# Mutating a nanobody against a Solimonas fluminis replication-associated protein

The target was an ORF2/G2P domain-containing replication-associated protein from Solimonas fluminis, possibly just one domain of it. The site spanned helix, strand and loop, mixing charged and hydrophobic side chains.

Target sequence: MLRAWVDFLVDTDLPIFATLTFRRPVTQRTALRSFREMIDFTNRKLYGTRCWKKPNLLLRWAVVVERGVEGLLHVHALLDAPERDLVLATRHLERVWRKYQGIAQIGPVRSSERCVRYLCKTLPQDGQVELSRNLKKFPK

Starting nanobody, numbered sequentially: EVQLVESGGGLVQTGDSLRLSCAASGSLSNLIYMAWFRQAPGKQRELVARVRNSGSLVYADFAKVRFTISRDTAKQTVYLQMSSLRPEDTAVYYCAVTLLSGNYWGQGTQVTVSS

The two are predicted to dock like this:
């Protein structure tokens, strides 16, 4: 189970890793909703309000919510955008999160296996990975 | 900030090989990828190959067999080894570096392949 997740996510080759925090306590449901709202805003900003009609242009992502040291939830994500849009996409993601939620630490993946294992570290206990729809089309 | 210097272009014959080099000066903080693009007259600039910070590689379909991208991290240099060159490979080849802070392009180096 865990190795299948690691192998799958490494194979997706998502080039951006993000750690996203909240300025106050939130539930896991709120954390995931906040992440998805940031993604949706960014997609609309890049590609217009009808961006869902071109799913190959949308951000690809995998996300896990976990507890931080102080008990506040953190969001860890792997992300991709079309290469020509990647810089602008990451700047929109960063700006939106920092405006409404908390700290956004976004950087390039240095080792796909290490980043994926880090993202998946809580899955055996109580974690879940949520995937963008355009990433799930390849899980077989 | 970041300056890219390409070298290795020139005039060659069909079937020849060339090695392009691109050296980056300045800091490559938050590097996402280094890449080669090309642009033939009247055509759009197209990706040839890229290497991500993680080391993963992507090649355009036309490049998969004949071209090899590699990176020397210590020298901040990316290479494109081109073999079995054809007239349709004639283009200006551009080095590109993408950081989280922005995109940087070299001036381009001309590759001309005669029949």
């Amino acid at each position: 189970m865990l190795r299948a997740w690691v192998d799958f996510l490494v194979d997706t080759d998502l080039p951006i890793f993000a750690t996203l925090t909240f300025r106050r306590p939130v539930t896991q449901r709120t954390a995931l909703r906040s992440f998805r709202e940031m993604i949706d805003f960014t997609n609309r900003k890049l590609y217009g309000t009808r961006c869902w009609k071109k799913p190959n242009l949308l951000l690809r992502w995998a996300v896990v919510v976990e507890r931080g040291v102080e008990g506040l939830l953190h969001v860890h994500a792997l992300l991709d955008a079309p290469e020509r849009d990647l810089v602008l996409a990451t700047r929109h993601l960063e700006r939106v999160w920092r405006k409404y939620q908390g700290i956004a630490q976004i950087g390039p993946v240095r080792s796909s296996e290490r980043c994926v294992r880090y993202l998946c570290k809580t899955l055996p206990q109580d974690g879940q990975v949520e995937l963008s729809r355009n990433l799930k089309k390849f899980p077989k | 900030e970041v300056q890219l210097v390409e070298s290795g272009g020139g005039l060659v014959q069909t079937g020849d090989s060339l090695r392009l080099s691109c050296a980056a000066s300045g800091s490559l903080s938050n590097l996402i990828y280094m890449a080669w693009f090309r642009q033939a007259p009247g055509k759009q600039r197209e990706l040839v190959a890229r290497v991500r910070n993680s080391g993963s590689l992507v090649y355009a379909d036309f490049a998969k067999v004949r071209f090899t991208i590699s990176r020397d991290t210590a020298k901040q240099t990316v290479y494109l080894q081109m073999s079995s060159l054809r007239p349709e490979d004639t283009a200006v080849y551009y080095c590109a570096v993408t950081l989280l802070s922005g995109n940087y392009w070299g001036q381009g180096t001309q590759v001309t392949v005669s029949s």

Every structure and binding effect here was computed, not measured. Each variant was made from, and compared with, the best design so far, the template. All mutations were in the nanobody.

## Leu100Gln

After Leu100Gln, predicted affinity was much lower. Leu100 in CDR3 had packed against the target's Thr90, Gly107 and Pro108, a patch that probably suited a polar amide poorly. The variant could not be placed reliably.

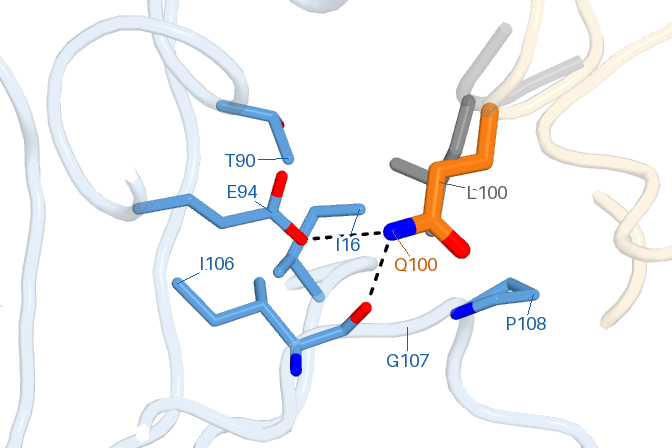
Leu100Gln near target Thr90, Gly107 and Pro108, with the old side chain gray, the new orange and the target blue. Throughout, dashed lines are the polar contacts of just the one model drawn; the discussion ignores those that don't recur across predictions.

## Arg52His

The model said Arg52His strengthened the interface, making this the template. Arg52 in CDR2 had formed salt bridges with target Asp13 and Asp80, whereas histidine only grazed Asp13 and Pro15. The binder's Asn53 gained a hydrogen bond to the target's Val109 backbone, but the contacts did not readily explain the improvement.

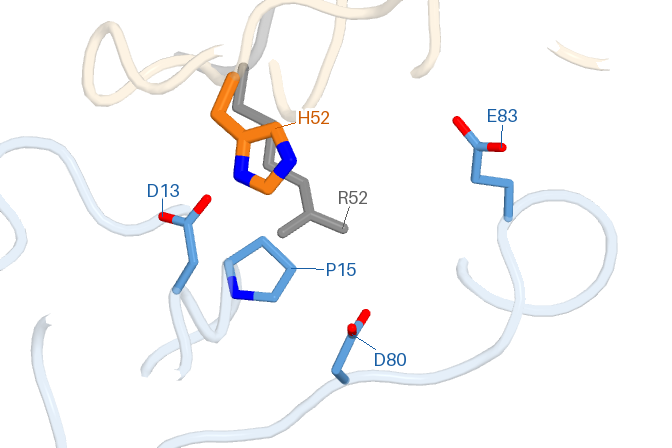
Arg52His near target Asp13, Pro15 and Asp80.

## Ile32Pro + Tyr33Asn + Gly102Ala

Per the model, Ile32Pro + Tyr33Asn + Gly102Ala probably lowered affinity sharply. In CDR1, Ile32 had lain against target Pro15, Ile16 and Leu86, and Tyr33 against Glu83 and Leu86; Gly102 was peripheral. No dependable pose emerged, perhaps because proline constrained the loop and asparagine could not replace an aromatic ring.

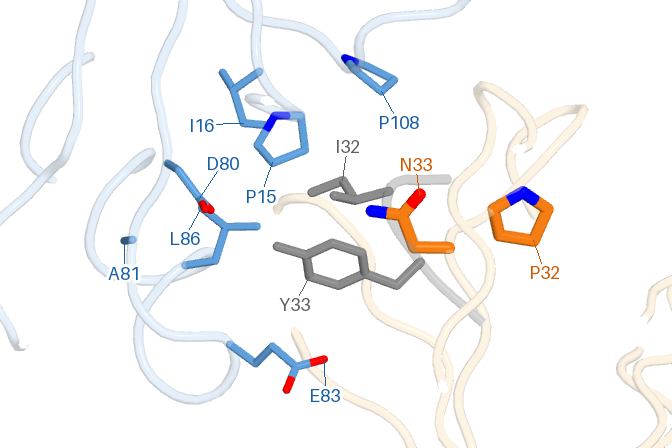
Ile32Pro and Tyr33Asn, laid onto the template's pose, near target Ile16, Glu83 and Leu86.

## Tyr33Phe + Arg50Met

After Tyr33Phe + Arg50Met, computed affinity fell steeply, and the pose was again uncertain. Phenylalanine removed Tyr33's hydroxyl, while methionine removed the charge that paired Arg50 in CDR2 with target Glu83. Either loss could have been responsible.

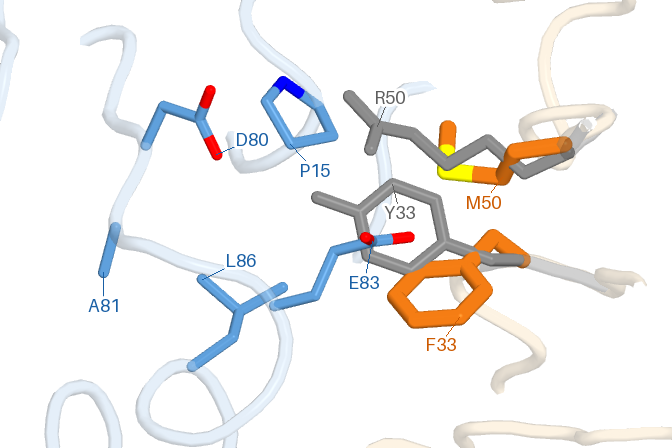
Tyr33Phe and Arg50Met, laid onto the template's pose, near target Asp80, Glu83 and Leu86.

## His52Ser + Ser54Thr + Val58Lys

The model said His52Ser + Ser54Thr + Val58Lys strengthened the interface, and all three CDR2 mutations were kept. Each position had made only glancing contact. Ser52 now made no steady contact, but Thr54 packed against target Val109 and Arg110, and Lys58 formed a salt bridge with Glu83. The added methyl and complementary charge were both plausible contributors.

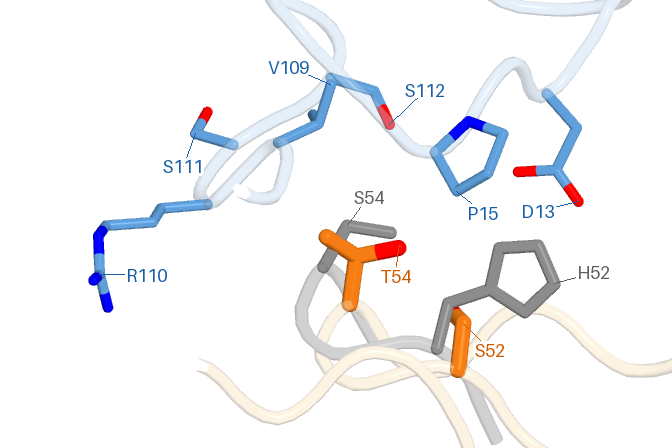
Ser54Thr and His52Ser near target Asp13, Val109 and Arg110.

## Ile32Leu + Ser56Arg + Gly102Arg

Per the model, Ile32Leu + Ser56Arg + Gly102Arg probably cut affinity substantially. Leu32 exchanged target Pro15 for Pro108, Arg56 replaced a hydrogen bond to Asp13 with a salt bridge, and Arg102 merely brushed Val87. Meanwhile, Lys58 lost its pairing with target Glu83, which may have offset the new bridge.

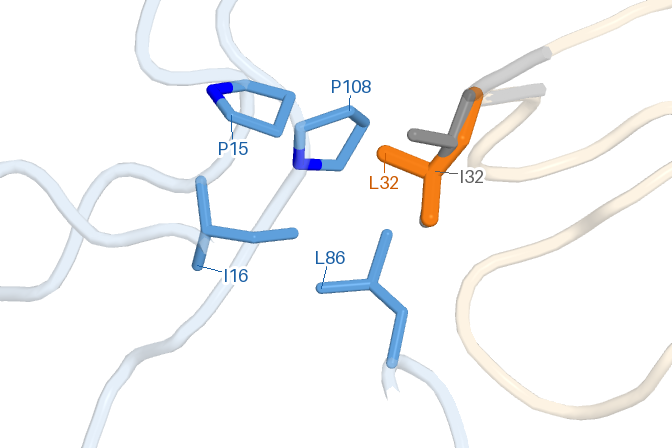
Ile32Leu near target Pro15, Ile16, Leu86 and Pro108.

## Thr98Ala + Asn103Leu

After Thr98Ala + Asn103Leu, predicted affinity was much higher, and this CDR3 pair entered the template. Position 98 stayed marginal, but Leu103 packed against target Arg84, which asparagine had only skimmed. Tyr33 and Arg50 gained hydrogen bonds to the backbones of target Glu83 and Asp13, respectively, and framework Leu47 reached Glu83. Some packing was lost, including Leu100's against target Thr90, suggesting a broader resettling.

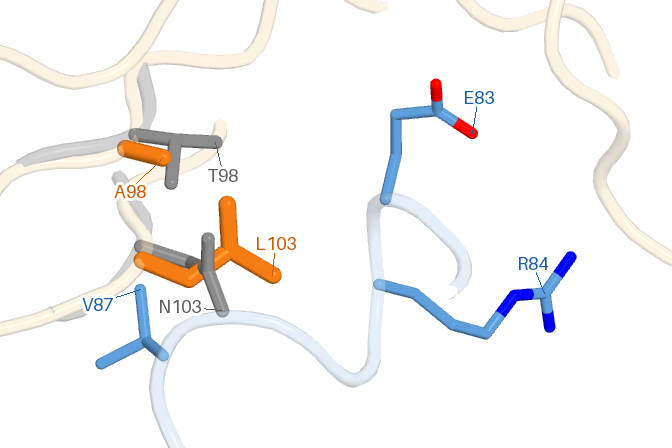
Asn103Leu and Thr98Ala near target Glu83, Arg84 and Val87.

## Leu99His + Leu103Ile

The model said Leu99His + Leu103Ile greatly weakened the interface. Position 99 still only grazed target Val87, while Ile103 retained Arg84 and added Val87. Asn30 lost its packing against target Pro108 as Leu100 gained it, leaving no clear explanation for so large a drop.

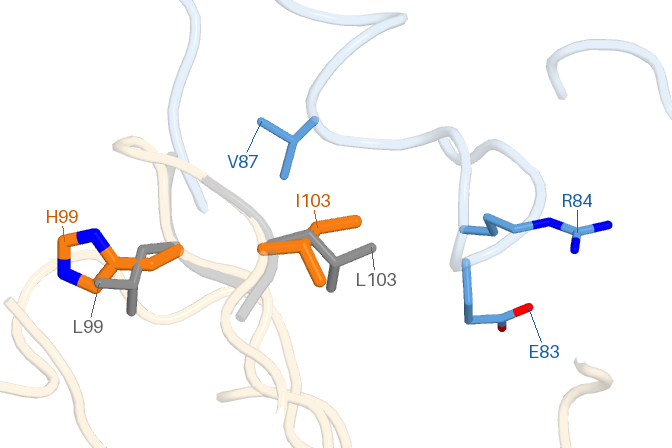
Leu103Ile and Leu99His near target Arg84 and Val87.

## Asn30Val + Thr54Gln + Ser56Tyr

Per the model, Asn30Val + Thr54Gln + Ser56Tyr probably lowered affinity markedly. Val30 in CDR1 could not keep asparagine's hydrogen bond to target Arg110. Gln54 gave up packing against Val109 but hydrogen-bonded to the Arg110 and Ser112 backbones, and Tyr56 extended beyond Asp13 to Val10 and Ser112. The extra bulk may have disturbed CDR2's fit.

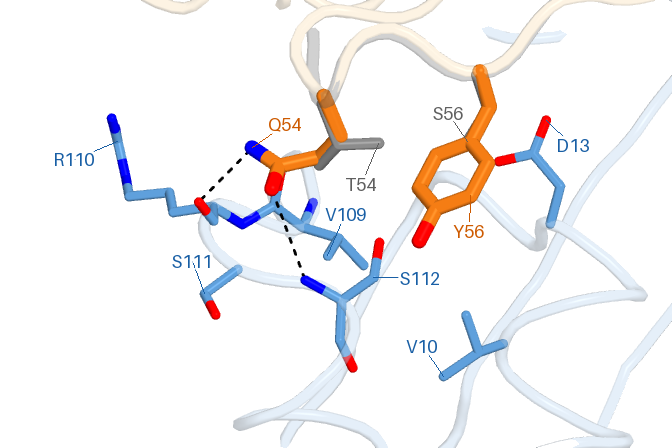
Thr54Gln and Ser56Tyr near target Asp13, Arg110 and Ser112.

## Asn53Phe + Ser101Tyr

After Asn53Phe + Ser101Tyr, expected affinity was about the same, so the template stood. Phe53 traded the hydrogen bond to target Val109 for packing against Arg110. Tyr101 lost serine's backbone hydrogen bond to Arg91 and only brushed Val87. Gains and losses may have cancelled.

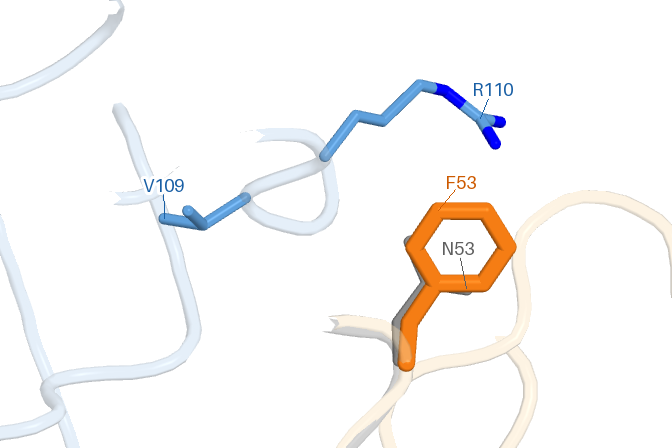
Asn53Phe near target Val109 and Arg110.

## Arg50His + Leu99Phe + Leu103Val

The model said Arg50His + Leu99Phe + Leu103Val severely weakened the interface. His50 still touched target Glu83 but lacked arginine's salt bridges to Asp80 and Glu83 and its hydrogen bond to Asp13. Phe99 remained peripheral, and the shorter Val103 lost Arg84. Reduced charge and reach were plausible causes.

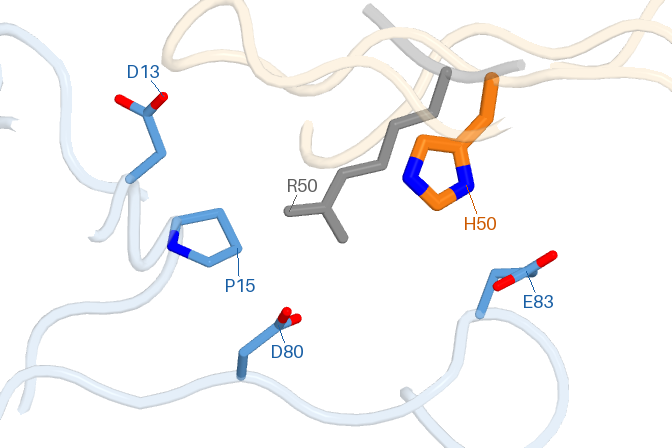
Arg50His near target Asp13, Asp80 and Glu83.

## Ser101Asp

Per the model, Ser101Asp probably did not alter affinity, and it was not kept. The hydrogen bond to target Arg91 persisted, as expected for one made through the binder's backbone, and the new carboxylate formed no salt bridge.

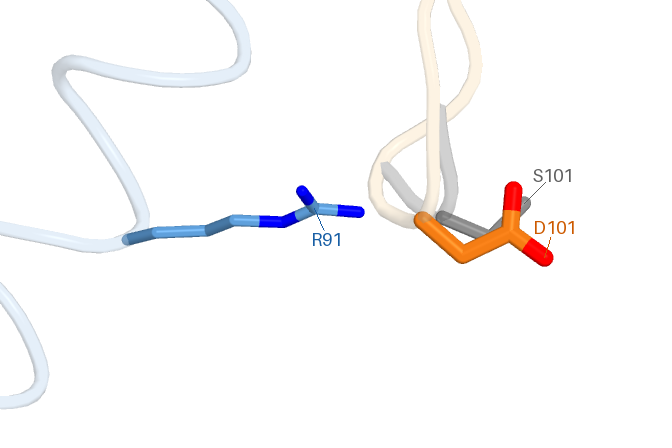
Ser101Asp beside target Arg91.

## Ser52Arg + Asn53Phe

After Ser52Arg + Asn53Phe, predicted affinity was higher, giving a new template. Where serine had contributed no steady contact, Arg52 bridged target Asp13 and Asp80, hydrogen-bonded to the Asp13 backbone and packed against Pro15. Phe53 again exchanged Val109 for Arg110. Since histidine had earlier outperformed this same arginine, its value apparently depended on its neighbours.

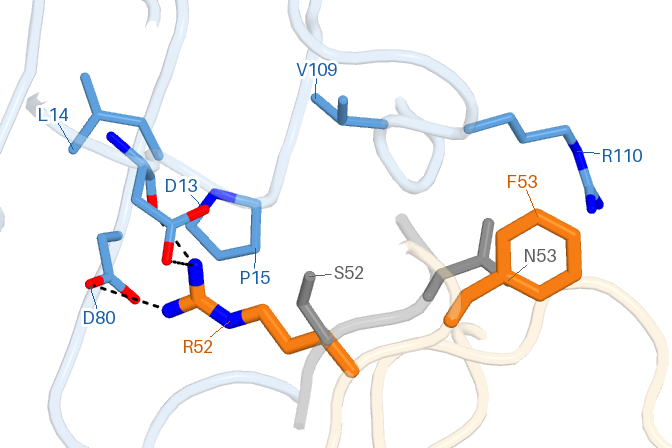
Ser52Arg and Asn53Phe near target Asp13, Asp80 and Arg110.

## Asn30Gly + Ser101Arg

The model said Asn30Gly + Ser101Arg left the interface about as strong, and the template was retained. Gly30 lost the hydrogen bond to target Arg110 and most contact with Pro108, while Arg101 lost the backbone bond to Arg91. Neither bond seemed essential.

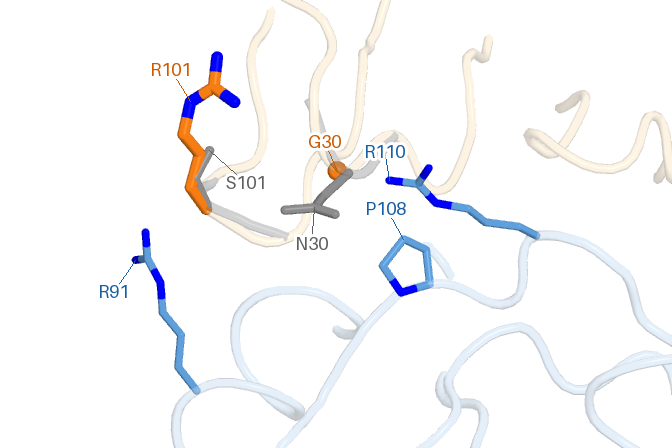
Asn30Gly and Ser101Arg near target Arg91, Pro108 and Arg110.

## Tyr33Asp + Ser101Trp

Per the model, Tyr33Asp + Ser101Trp probably lowered affinity considerably. Asp33 replaced tyrosine's packing and hydrogen bond at target Glu83 with a nearby like charge. Trp101 kept the Arg91 bond and packed against Thr90, Arg91, Glu94 and Ile106, but Thr54 and Leu103 lost packing, and Arg52 approached target Arg60. Charge repulsion may have outweighed the added surface.

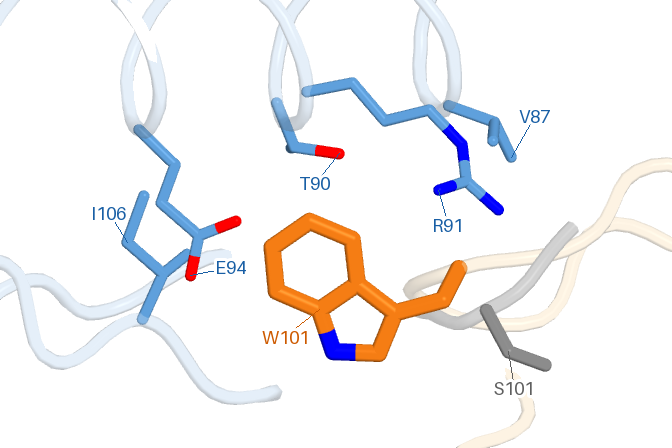
Ser101Trp near target Thr90, Arg91, Glu94 and Ile106.

## What the target wants from a binder

The best design carried Asn53Phe + Ser54Thr + Val58Lys + Thr98Ala + Asn103Leu, with position 52 back at arginine. It was predicted to bind far better than the start, through a confidently modelled interface.

Final sequence: EVQLVESGGGLVQTGDSLRLSCAASGSLSNLIYMAWFRQAPGKQRELVARVRFTGSLKYADFAKVRFTISRDTAKQTVYLQMSSLRPEDTAVYYCAVALLSGLYWGQGTQVTVSS

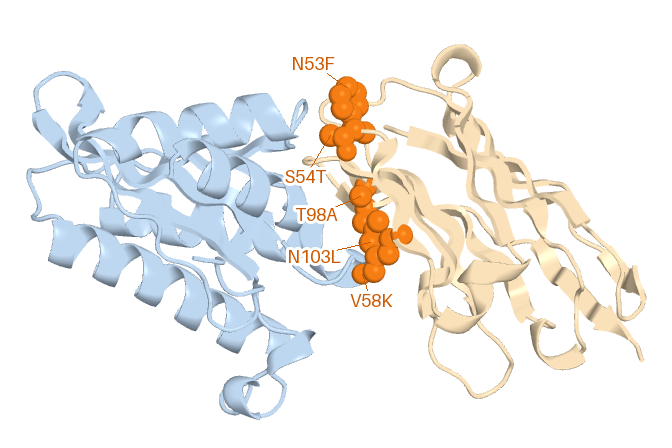
The final complex, target pale blue and binder pale orange, with side chains differing from the start as orange spheres.

The predictions favored long, basic side chains facing the target's acidic patch: Arg50 and Lys58 at Glu83 and, in the final context, Arg52 at Asp13 and Asp80. Tyr33 supplied a ring and a hydrogen bond at Glu83. Around this core, they favored Ile32 against target Ile16, Phe53 and Thr54 against the Arg110 loop, a small Ser56 at Asp13, and Leu103 against Arg84. Position 101 tolerated several chemistries.

They disfavored glutamine at 100, the one loss traced to a single mutation, although Leu100 made no prominent final contact. Replacing binder residue 32, 33, 50, 56, 99, 102 or Leu103 also accompanied large predicted losses, always in combination, so individual blame remained uncertain. Above all, the predictions argued against placing negative charge beside target Glu83 or stripping away its basic partners.